Interviewer: The target is a DUF992 domain-containing protein from Hyphomicrobiales: MTRHSMATACVAAALLLLAQPGAAEQEAGRETDFLRSLEGRFSGNGTLQSAGGGRRSLKCRFDGDQQGARLSLGGSCRTALIFSTAIRIELRHDPATGRYAGSFRESTGTAADLGGRRQGERLTLAFTETAESVRPNPPATLTITRRQGSITLTLRGSKPGQGQNLDLALREE

The starting minibinder is: DDDDDDEEKLRELIEDFEFLEEQIRDLIEDGLPGSRRVRIFKEWMLEILEKIKKISPEAYERLKDRYEERFFGIFFGA

In silico complex, binder last:
Amino acid sequence: MTRHSMATACVAAALLLLAQPGAAEQEAGRETDFLRSLEGRFSGNGTLQSAGGGRRSLKCRFDGDQQGARLSLGGSCRTALIFSTAIRIELRHDPATGRYAGSFRESTGTAADLGGRRQGERLTLAFTETAESVRPNPPATLTITRRQGSITLTLRGSKPGQGQNLDLALREE
Amino acid sequence: DDDDDDEEKLRELIEDFEFLEEQIRDLIEDGLPGSRRVRIFKEWMLEILEKIKKISPEAYERLKDRYEERFFGIFFGA
């Protein structure tokens, strides 16, 4: 009777090792759930600060469209009257690596590759402008944070006084 | 009332105009005076000037003169 308990423990340990793919499936499910949490309509306010010190208040609207391991965030930000830009962020999660990859495009000529990881409700992405960009800046960091009822987006340059900083606070509509 | 709205609108238009001036200056200094971003920003600045003109002809004349002085040398885009 005691030998059956020891044999059961050995078999259970082996079965737990064979269940390693199940843990990867649970992790992929968490990433899909995170991307789904970014789906829907969001609107709110933001701030754009240039390296030269100029600052503009923005009003933004975004739509999130999630399909499996992919998310498209499309929207626009504007000042009160004329200055406006259309923004599109495309993301995908790779379950084999646990990383996110994607692209950022902005209608006045910013284009960047995105890559990074999620920790909790925060997705941190390296922001690397491509040759399609009008003026590639040094690498920056784009952070997308999901909170109850809201999303924040921040863009931060790697060097003081380089590039533009963006802060968006968006609420579910 | 309508005058208060016009004053706030004028202030925001001037701030937009001046922000775009800064952006264009930075692009010119980086050797990109002929880029599509400069062209877009110049077009927006001209639209902003027309809106300013409707509210304050004085502000319009001042900013139009500054626009022409700073960007007169379109062929300075070497």

Designer: Every structure and binding outcome here is a computer prediction rather than a measurement.

Interviewer: The first round is Glu15Arg+Phe19Gln+Arg36Lys+Arg37Tyr. Binder Glu15 and Phe19 meet target Arg56, while binder Arg36 and Arg37 engage target Glu132 and Glu106, respectively. Do these mutations reduce binding?

Designer: Yes, they reduce predicted binding, and the variant has no reliable placement. Putting a positive charge beside target Arg56 and removing the salt bridge partner of target Glu106 may both contribute. The starting design remains the parent, the best so far, on which the next round builds.

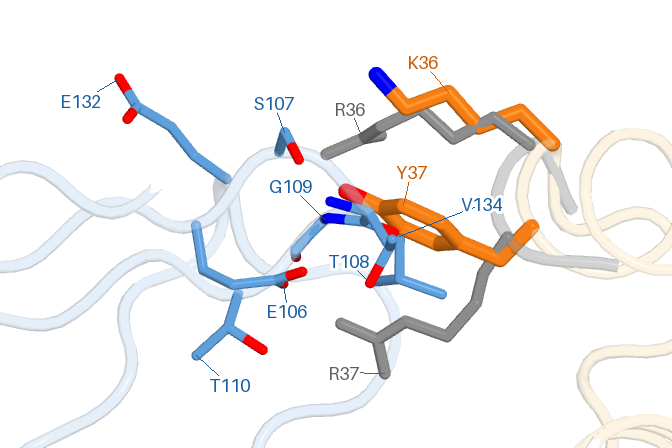
Arg37Tyr+Arg36Lys overlaid on the parent's pose near target Glu106, Thr108 and Glu132, with old side chains gray, new ones orange and target residues blue. Each close-up shows one of several predicted models, with close polar atoms joined by dashes; the text goes by what most predictions agree on, which may be fewer bonds.

Interviewer: Binder Glu12 grazes target Arg56, binder Glu15 forms a salt bridge to it, and binder Phe41 rests on target Thr108. If the binder carried Glu12Ile+Glu15Asp+Phe41Ile, would binding get stronger?

Designer: No, it is predicted to weaken instead. No dependable complex emerges, but removing one acid and shortening another could leave target Arg56 less well paired.

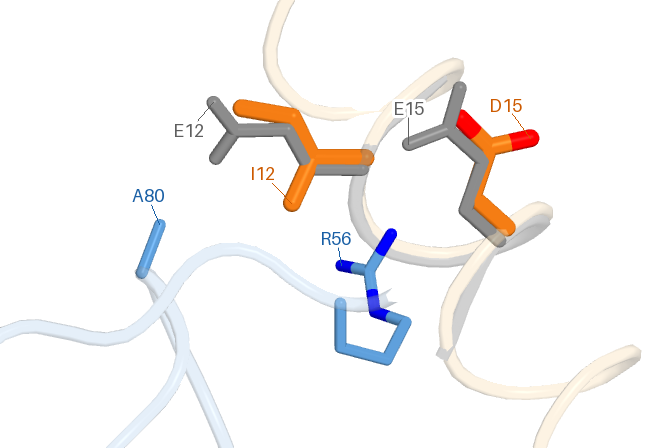
Glu12Ile+Glu15Asp overlaid on the parent's pose near target Arg56 and Ala80.

Interviewer: In the binder's second helix, Arg37 contacts target Glu106, Thr108, Thr110 and Val134, and Ile48 meets target Ile82. Is Arg37Lys+Ile48Ala expected to increase affinity?

Designer: Yes, a large increase is expected, and this becomes the parent. The lysine keeps the salt bridge to target Glu106 and lies along target Thr108, Gly109 and Thr110, while the alanine still reaches target Ile82. Binder Asp16, Glu22 and Arg36 find new hydrogen bonds to the target backbone, although contacts with target Glu132, Val134 and Arg135 go. The smaller side chains may let the binder settle differently, but neither can take the credit alone.

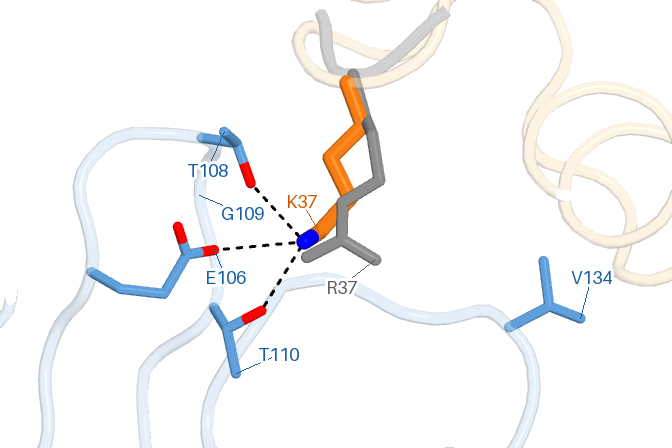
Arg37Lys beside target Glu106, Thr108, Gly109 and Thr110.

Interviewer: Binder Glu12 and Asp16 now both pair with target Arg56, and binder Arg36 hydrogen-bonds to the backbone of target Ser107. Claim: Glu12Lys+Asp16Ala+Arg36Asp and the parent bind about equally. True or false?

Designer: False; the variant is predicted to bind far worse, with no trustworthy pose. It removes two acidic partners of target Arg56 and puts a positive charge nearby, which probably hurts. Aspartate also cannot donate the hydrogen bond that arginine did.

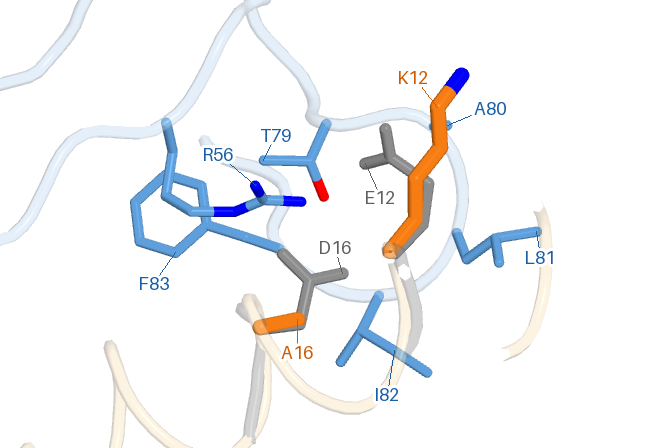
Asp16Ala+Glu12Lys overlaid on the parent's pose near target Arg56, Thr79 and Ile82.

Interviewer: Binder Glu15 and Lys37 pair with target Arg56 and Glu106. Binder Phe19 covers target Leu48, Ser50, Gly54 and Arg56, and binder Leu20 skims target Ile82 and Phe83. Characterise the binding outcome of Glu15Gln+Phe19Ile+Leu20Asn+Lys37Glu.

Designer: Severely impaired binding is predicted, and the new contacts are uncertain. Plausible causes include losing the aromatic ring and setting an acid opposite target Glu106.

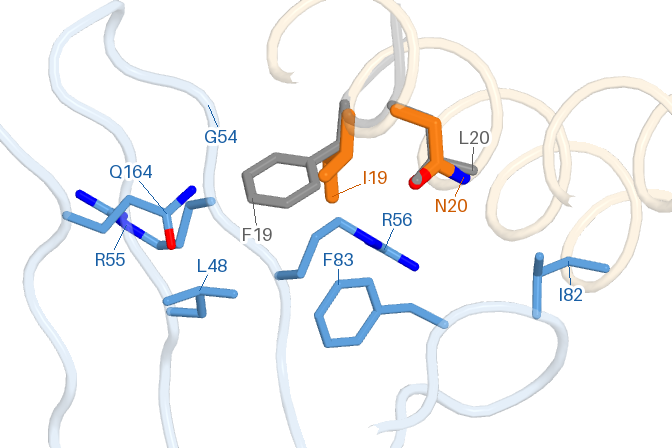
Phe19Ile+Leu20Asn overlaid on the parent's pose near target Leu48, Arg56, Ile82 and Phe83.

Interviewer: Binder Asp16 bonds to target Arg56, Thr79 and Ile82. Binder Leu20 hardly reaches target Ile82 and Phe83, and binder Phe41 leans on target Thr108. If the binder carried Asp16Glu+Leu20Phe+Phe41Tyr, would binding get stronger?

Designer: Yes, it is predicted to strengthen, making this the parent. The glutamate keeps those bonds and adds a hydrogen bond to the backbone of target Phe83. Binder Phe20 sits against target Ile82 and Phe83, whereas binder Tyr41 makes only marginal contact. Longer reach and a broader hydrophobic surface likely help, though the mutations are not separated.

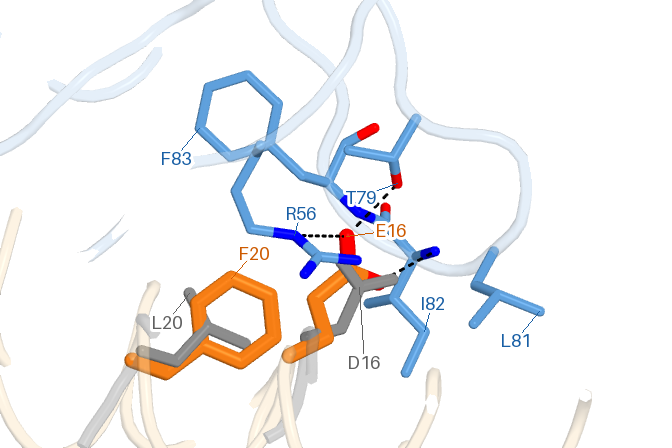
Asp16Glu+Leu20Phe beside target Arg56, Thr79, Ile82 and Phe83.

Interviewer: Binder Phe19 lies against target Leu48 and Arg56, and binder Leu32 and Ile40 touch target Ser133 and Thr108, respectively. Binder Ser35 has no lasting contact. Does Phe19Lys+Leu32Ile+Ser35Val+Ile40Leu reduce binding?

Designer: Yes, predicted binding falls sharply, with no convincing bound arrangement. I suspect the exchange of a ring for a positive charge beside target Arg56, but the other mutations may contribute.

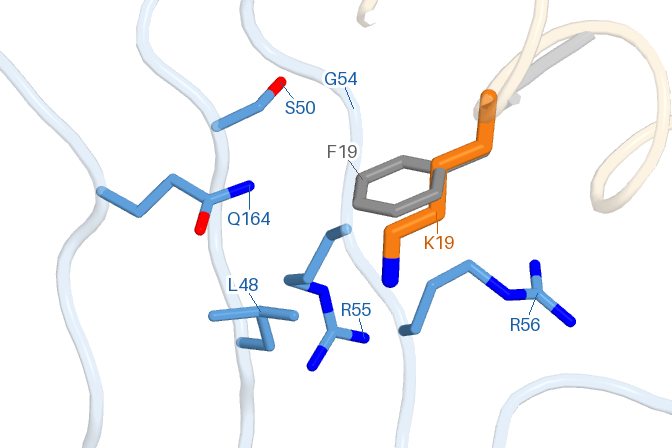
Phe19Lys overlaid on the parent's pose near target Leu48, Ser50 and Arg56.

Interviewer: Binder Lys37 runs along target Thr108 to Thr110, hydrogen-bonding to the latter, and binder Ile40 touches target Thr108. Is Lys37Gln+Ile40Tyr expected to increase affinity?

Designer: No; a large decrease is expected. The tyrosine still meets target Thr108, but the glutamine shifts to target Val134, and binder Arg36 loses its bond to target Ser107. A shorter, neutral residue beside a bulkier one may fit this polar stretch poorly.

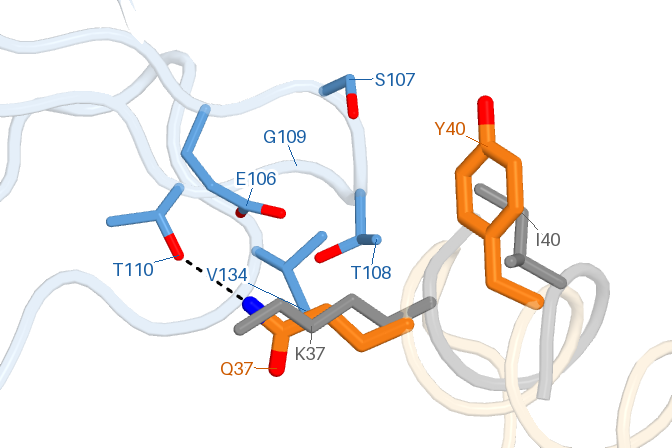
Lys37Gln+Ile40Tyr beside target Thr108, Thr110 and Val134.

Interviewer: Binder Glu16 bonds to target Arg56, Thr79, Ile82 and Phe83, while binder Glu12 and Tyr41 only brush the target. Claim: Glu12Asp+Glu16Asp+Tyr41Met and the parent bind about equally. True or false?

Designer: False; modelled binding is much worse. Binder Asp12 touches target Ala80, and binder Met41 has no stable partner. Binder Asp16 keeps the salt bridge but lacks the backbone bonds to target Ile82 and Phe83. Shorter reach may matter, yet an earlier parent managed with aspartate there, so it may not explain the whole drop.

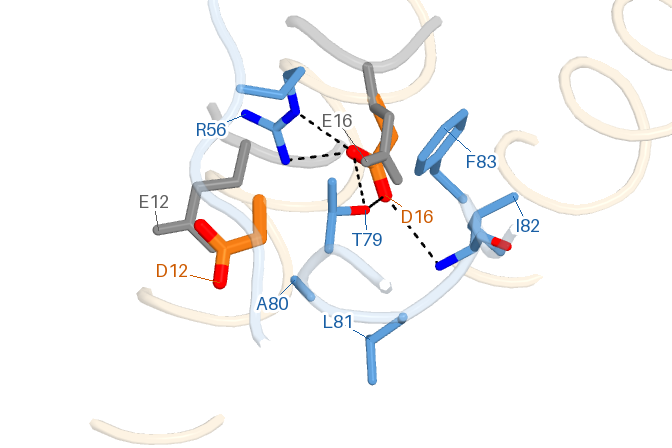
Glu16Asp+Glu12Asp beside target Arg56, Thr79, Ala80 and Ile82.

Interviewer: Binder Arg36 bonds to the backbone of target Ser107, and binder Trp44 spans target Ile82, Phe83, Ser84 and Thr108. Characterise the binding outcome of Arg36Gly+Trp44Leu.

Designer: Computed binding is greatly impaired. The glycine holds no contact, the leucine reaches only target Phe83, and binder Phe20 comes off target Ile82. Leucine seems too small to replace the indole ring, and glycine may also loosen the helix.

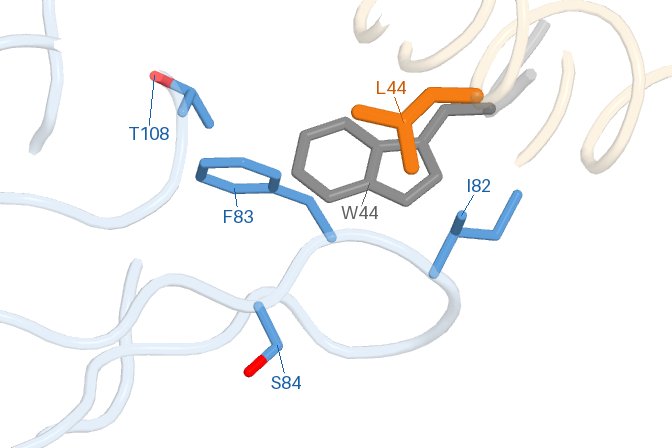
Trp44Leu beside target Ile82, Phe83, Ser84 and Thr108.

Interviewer: Binder Leu13 and Lys51 rest on target Leu81 and Ile82, respectively. Binder Phe19 covers the patch around target Gly54, and binder Tyr41 grazes target Phe83 and Thr108. Does Leu13Gly+Phe19Tyr+Tyr41Trp+Lys51Phe reduce binding?

Designer: Yes, a steep reduction is predicted. Without a reliable pose, contacts cannot explain it, though glycine in a helix and crowding by larger rings are candidates.

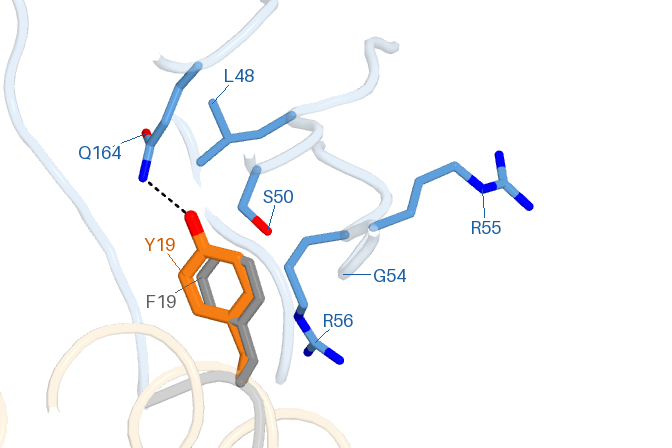
Phe19Tyr beside target Leu48, Ser50, Gly54 and Arg56.

Interviewer: Binder Asp30 and Ala48 only just reach target Val134 and Ile82, respectively. If the binder carried Asp30Asn+Ala48Asn, would binding get stronger?

Designer: No, it is predicted to weaken greatly. Both asparagines make only faint contact, while binder Glu16, Lys37 and Lys51 lose some packing. A polar amide may be unwelcome beside target Ile82, but these contacts hardly explain so large a loss.

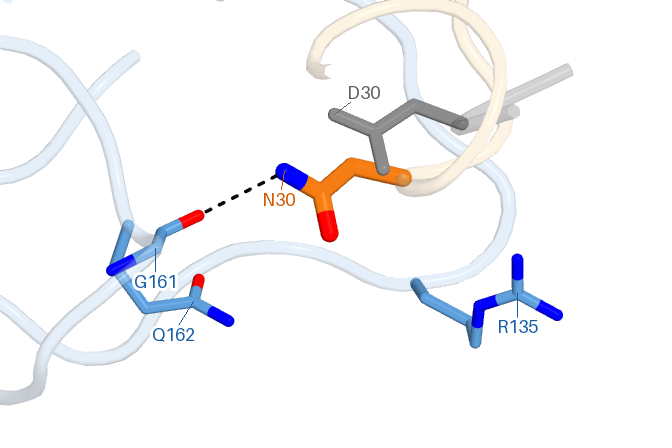
Asp30Asn beside target Arg135, Gly161 and Gln162.

Interviewer: Binder Gln23 and Arg36 hydrogen-bond to target Gln164 and Ser107, respectively. Binder Leu32 touches target Ser133, and binder Asp4 has no steady partner. Is Asp4Glu+Gln23Met+Leu32Lys+Arg36Lys expected to increase affinity?

Designer: Yes, an increase is expected, and this becomes the parent. Binder Met23 nestles against target Ser50 and Gln164, and binder Lys32 adds a salt bridge to target Glu129. Binder Lys36 keeps the backbone bond and also meets target Thr108, while binder Glu4 stays free. Elsewhere, binder Asp26 gains a bond to the backbone of target Ala51. Added packing and charge pairing probably share the benefit.

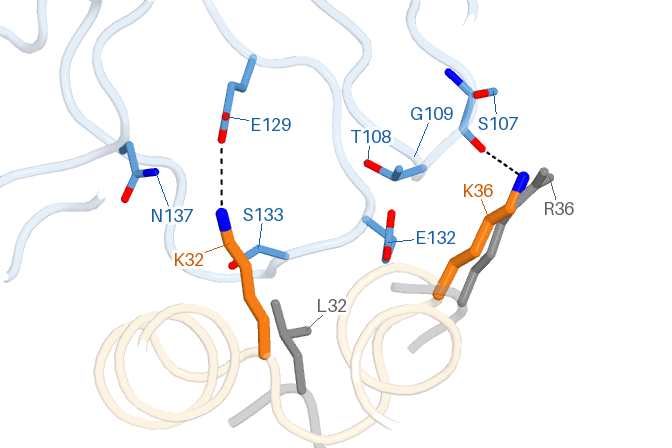
Arg36Lys+Leu32Lys beside target Ser107, Thr108, Glu129 and Ser133.

Interviewer: Binder Trp44 still bridges target Ile82 to Ser84 and Thr108. Binder Glu47 touches target Ile82, and binder Gly73 holds no contact. Claim: Trp44Thr+Glu47Lys+Gly73Glu and the parent bind about equally. True or false?

Designer: False; the variant is predicted to bind worse. The threonine and lysine touch only target Ile82, and the new glutamate stays free. Binder Glu16 also loses its hold on target Ile82. Losing the broad indole surface is a likely cause.

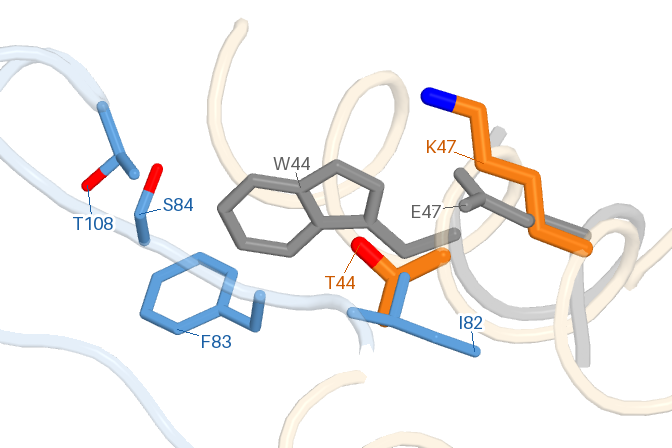
Trp44Thr+Glu47Lys beside target Ile82, Phe83, Ser84 and Thr108.

Interviewer: The parent's Trp44 has those same contacts, and its Arg62, in the third helix, has no lasting ones. Characterise the binding outcome of Trp44Thr+Arg62Glu.

Designer: Impaired binding is predicted. Binder Glu62 stays free, the threonine again reaches only target Ile82, and binder Glu16 loses the same contacts. The repetition points toward Trp44Thr, though it never appears alone.

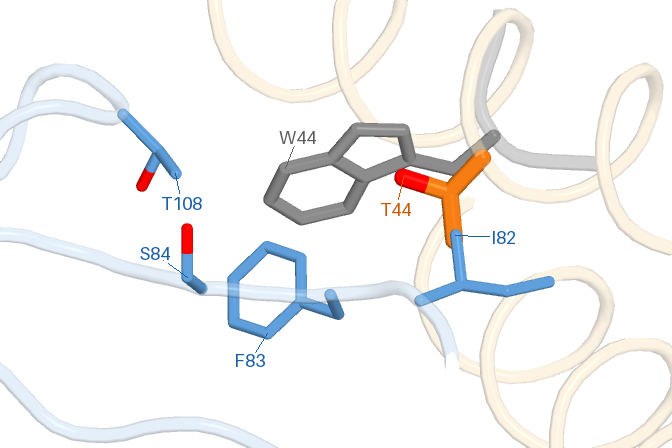
Trp44Thr beside target Ile82, Phe83, Ser84 and Thr108.

Interviewer: Which design is best overall?

Designer: The one carrying Arg37Lys+Ile48Ala, Asp16Glu+Leu20Phe+Phe41Tyr and Asp4Glu+Gln23Met+Leu32Lys+Arg36Lys. It is predicted to bind far better than the start, with a confidently modelled interface: DDDEDDEEKLRELIEEFEFFEEMIRDLIEDGKPGSKKVRIYKEWMLEALEKIKKISPEAYERLKDRYEERFFGIFFGA

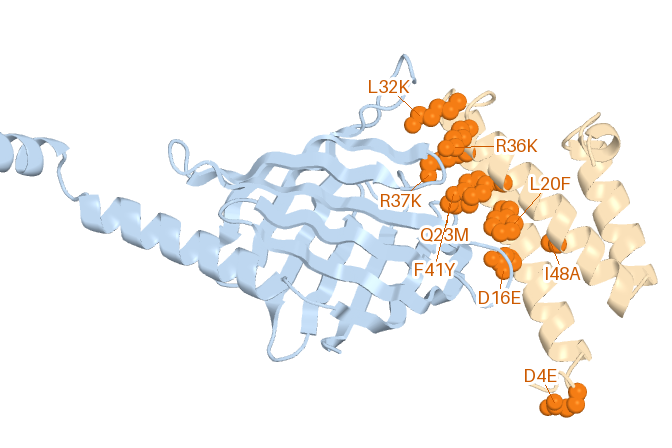
The whole final complex, with the target pale blue, the binder pale orange and side chains that differ from the start as orange spheres.

Interviewer: What does this target want from a binder?

Designer: On the binder's first helix, the predictions favor acids at 15 and 16 facing target Arg56, with glutamate at 16 also reaching the backbone of target Ile82 and Phe83. They favor nonpolar packing around those acids, from binder Leu13, Phe19, Phe20 and Met23.

Further along, they favor lysines at 32, 36 and 37, facing target Glu129, the Ser107 backbone and Glu106, respectively. Binder Ile40 covers target Thr108, and a broad tryptophan at 44 links that spot to the target's Ile82 region.

They disfavor designs that put positive charge near target Arg56, remove it from binder position 37, replace binder Phe19, shrink binder Trp44 or put glycine at helical contact sites. Since the mutations come in groups, each single-position preference remains an inference.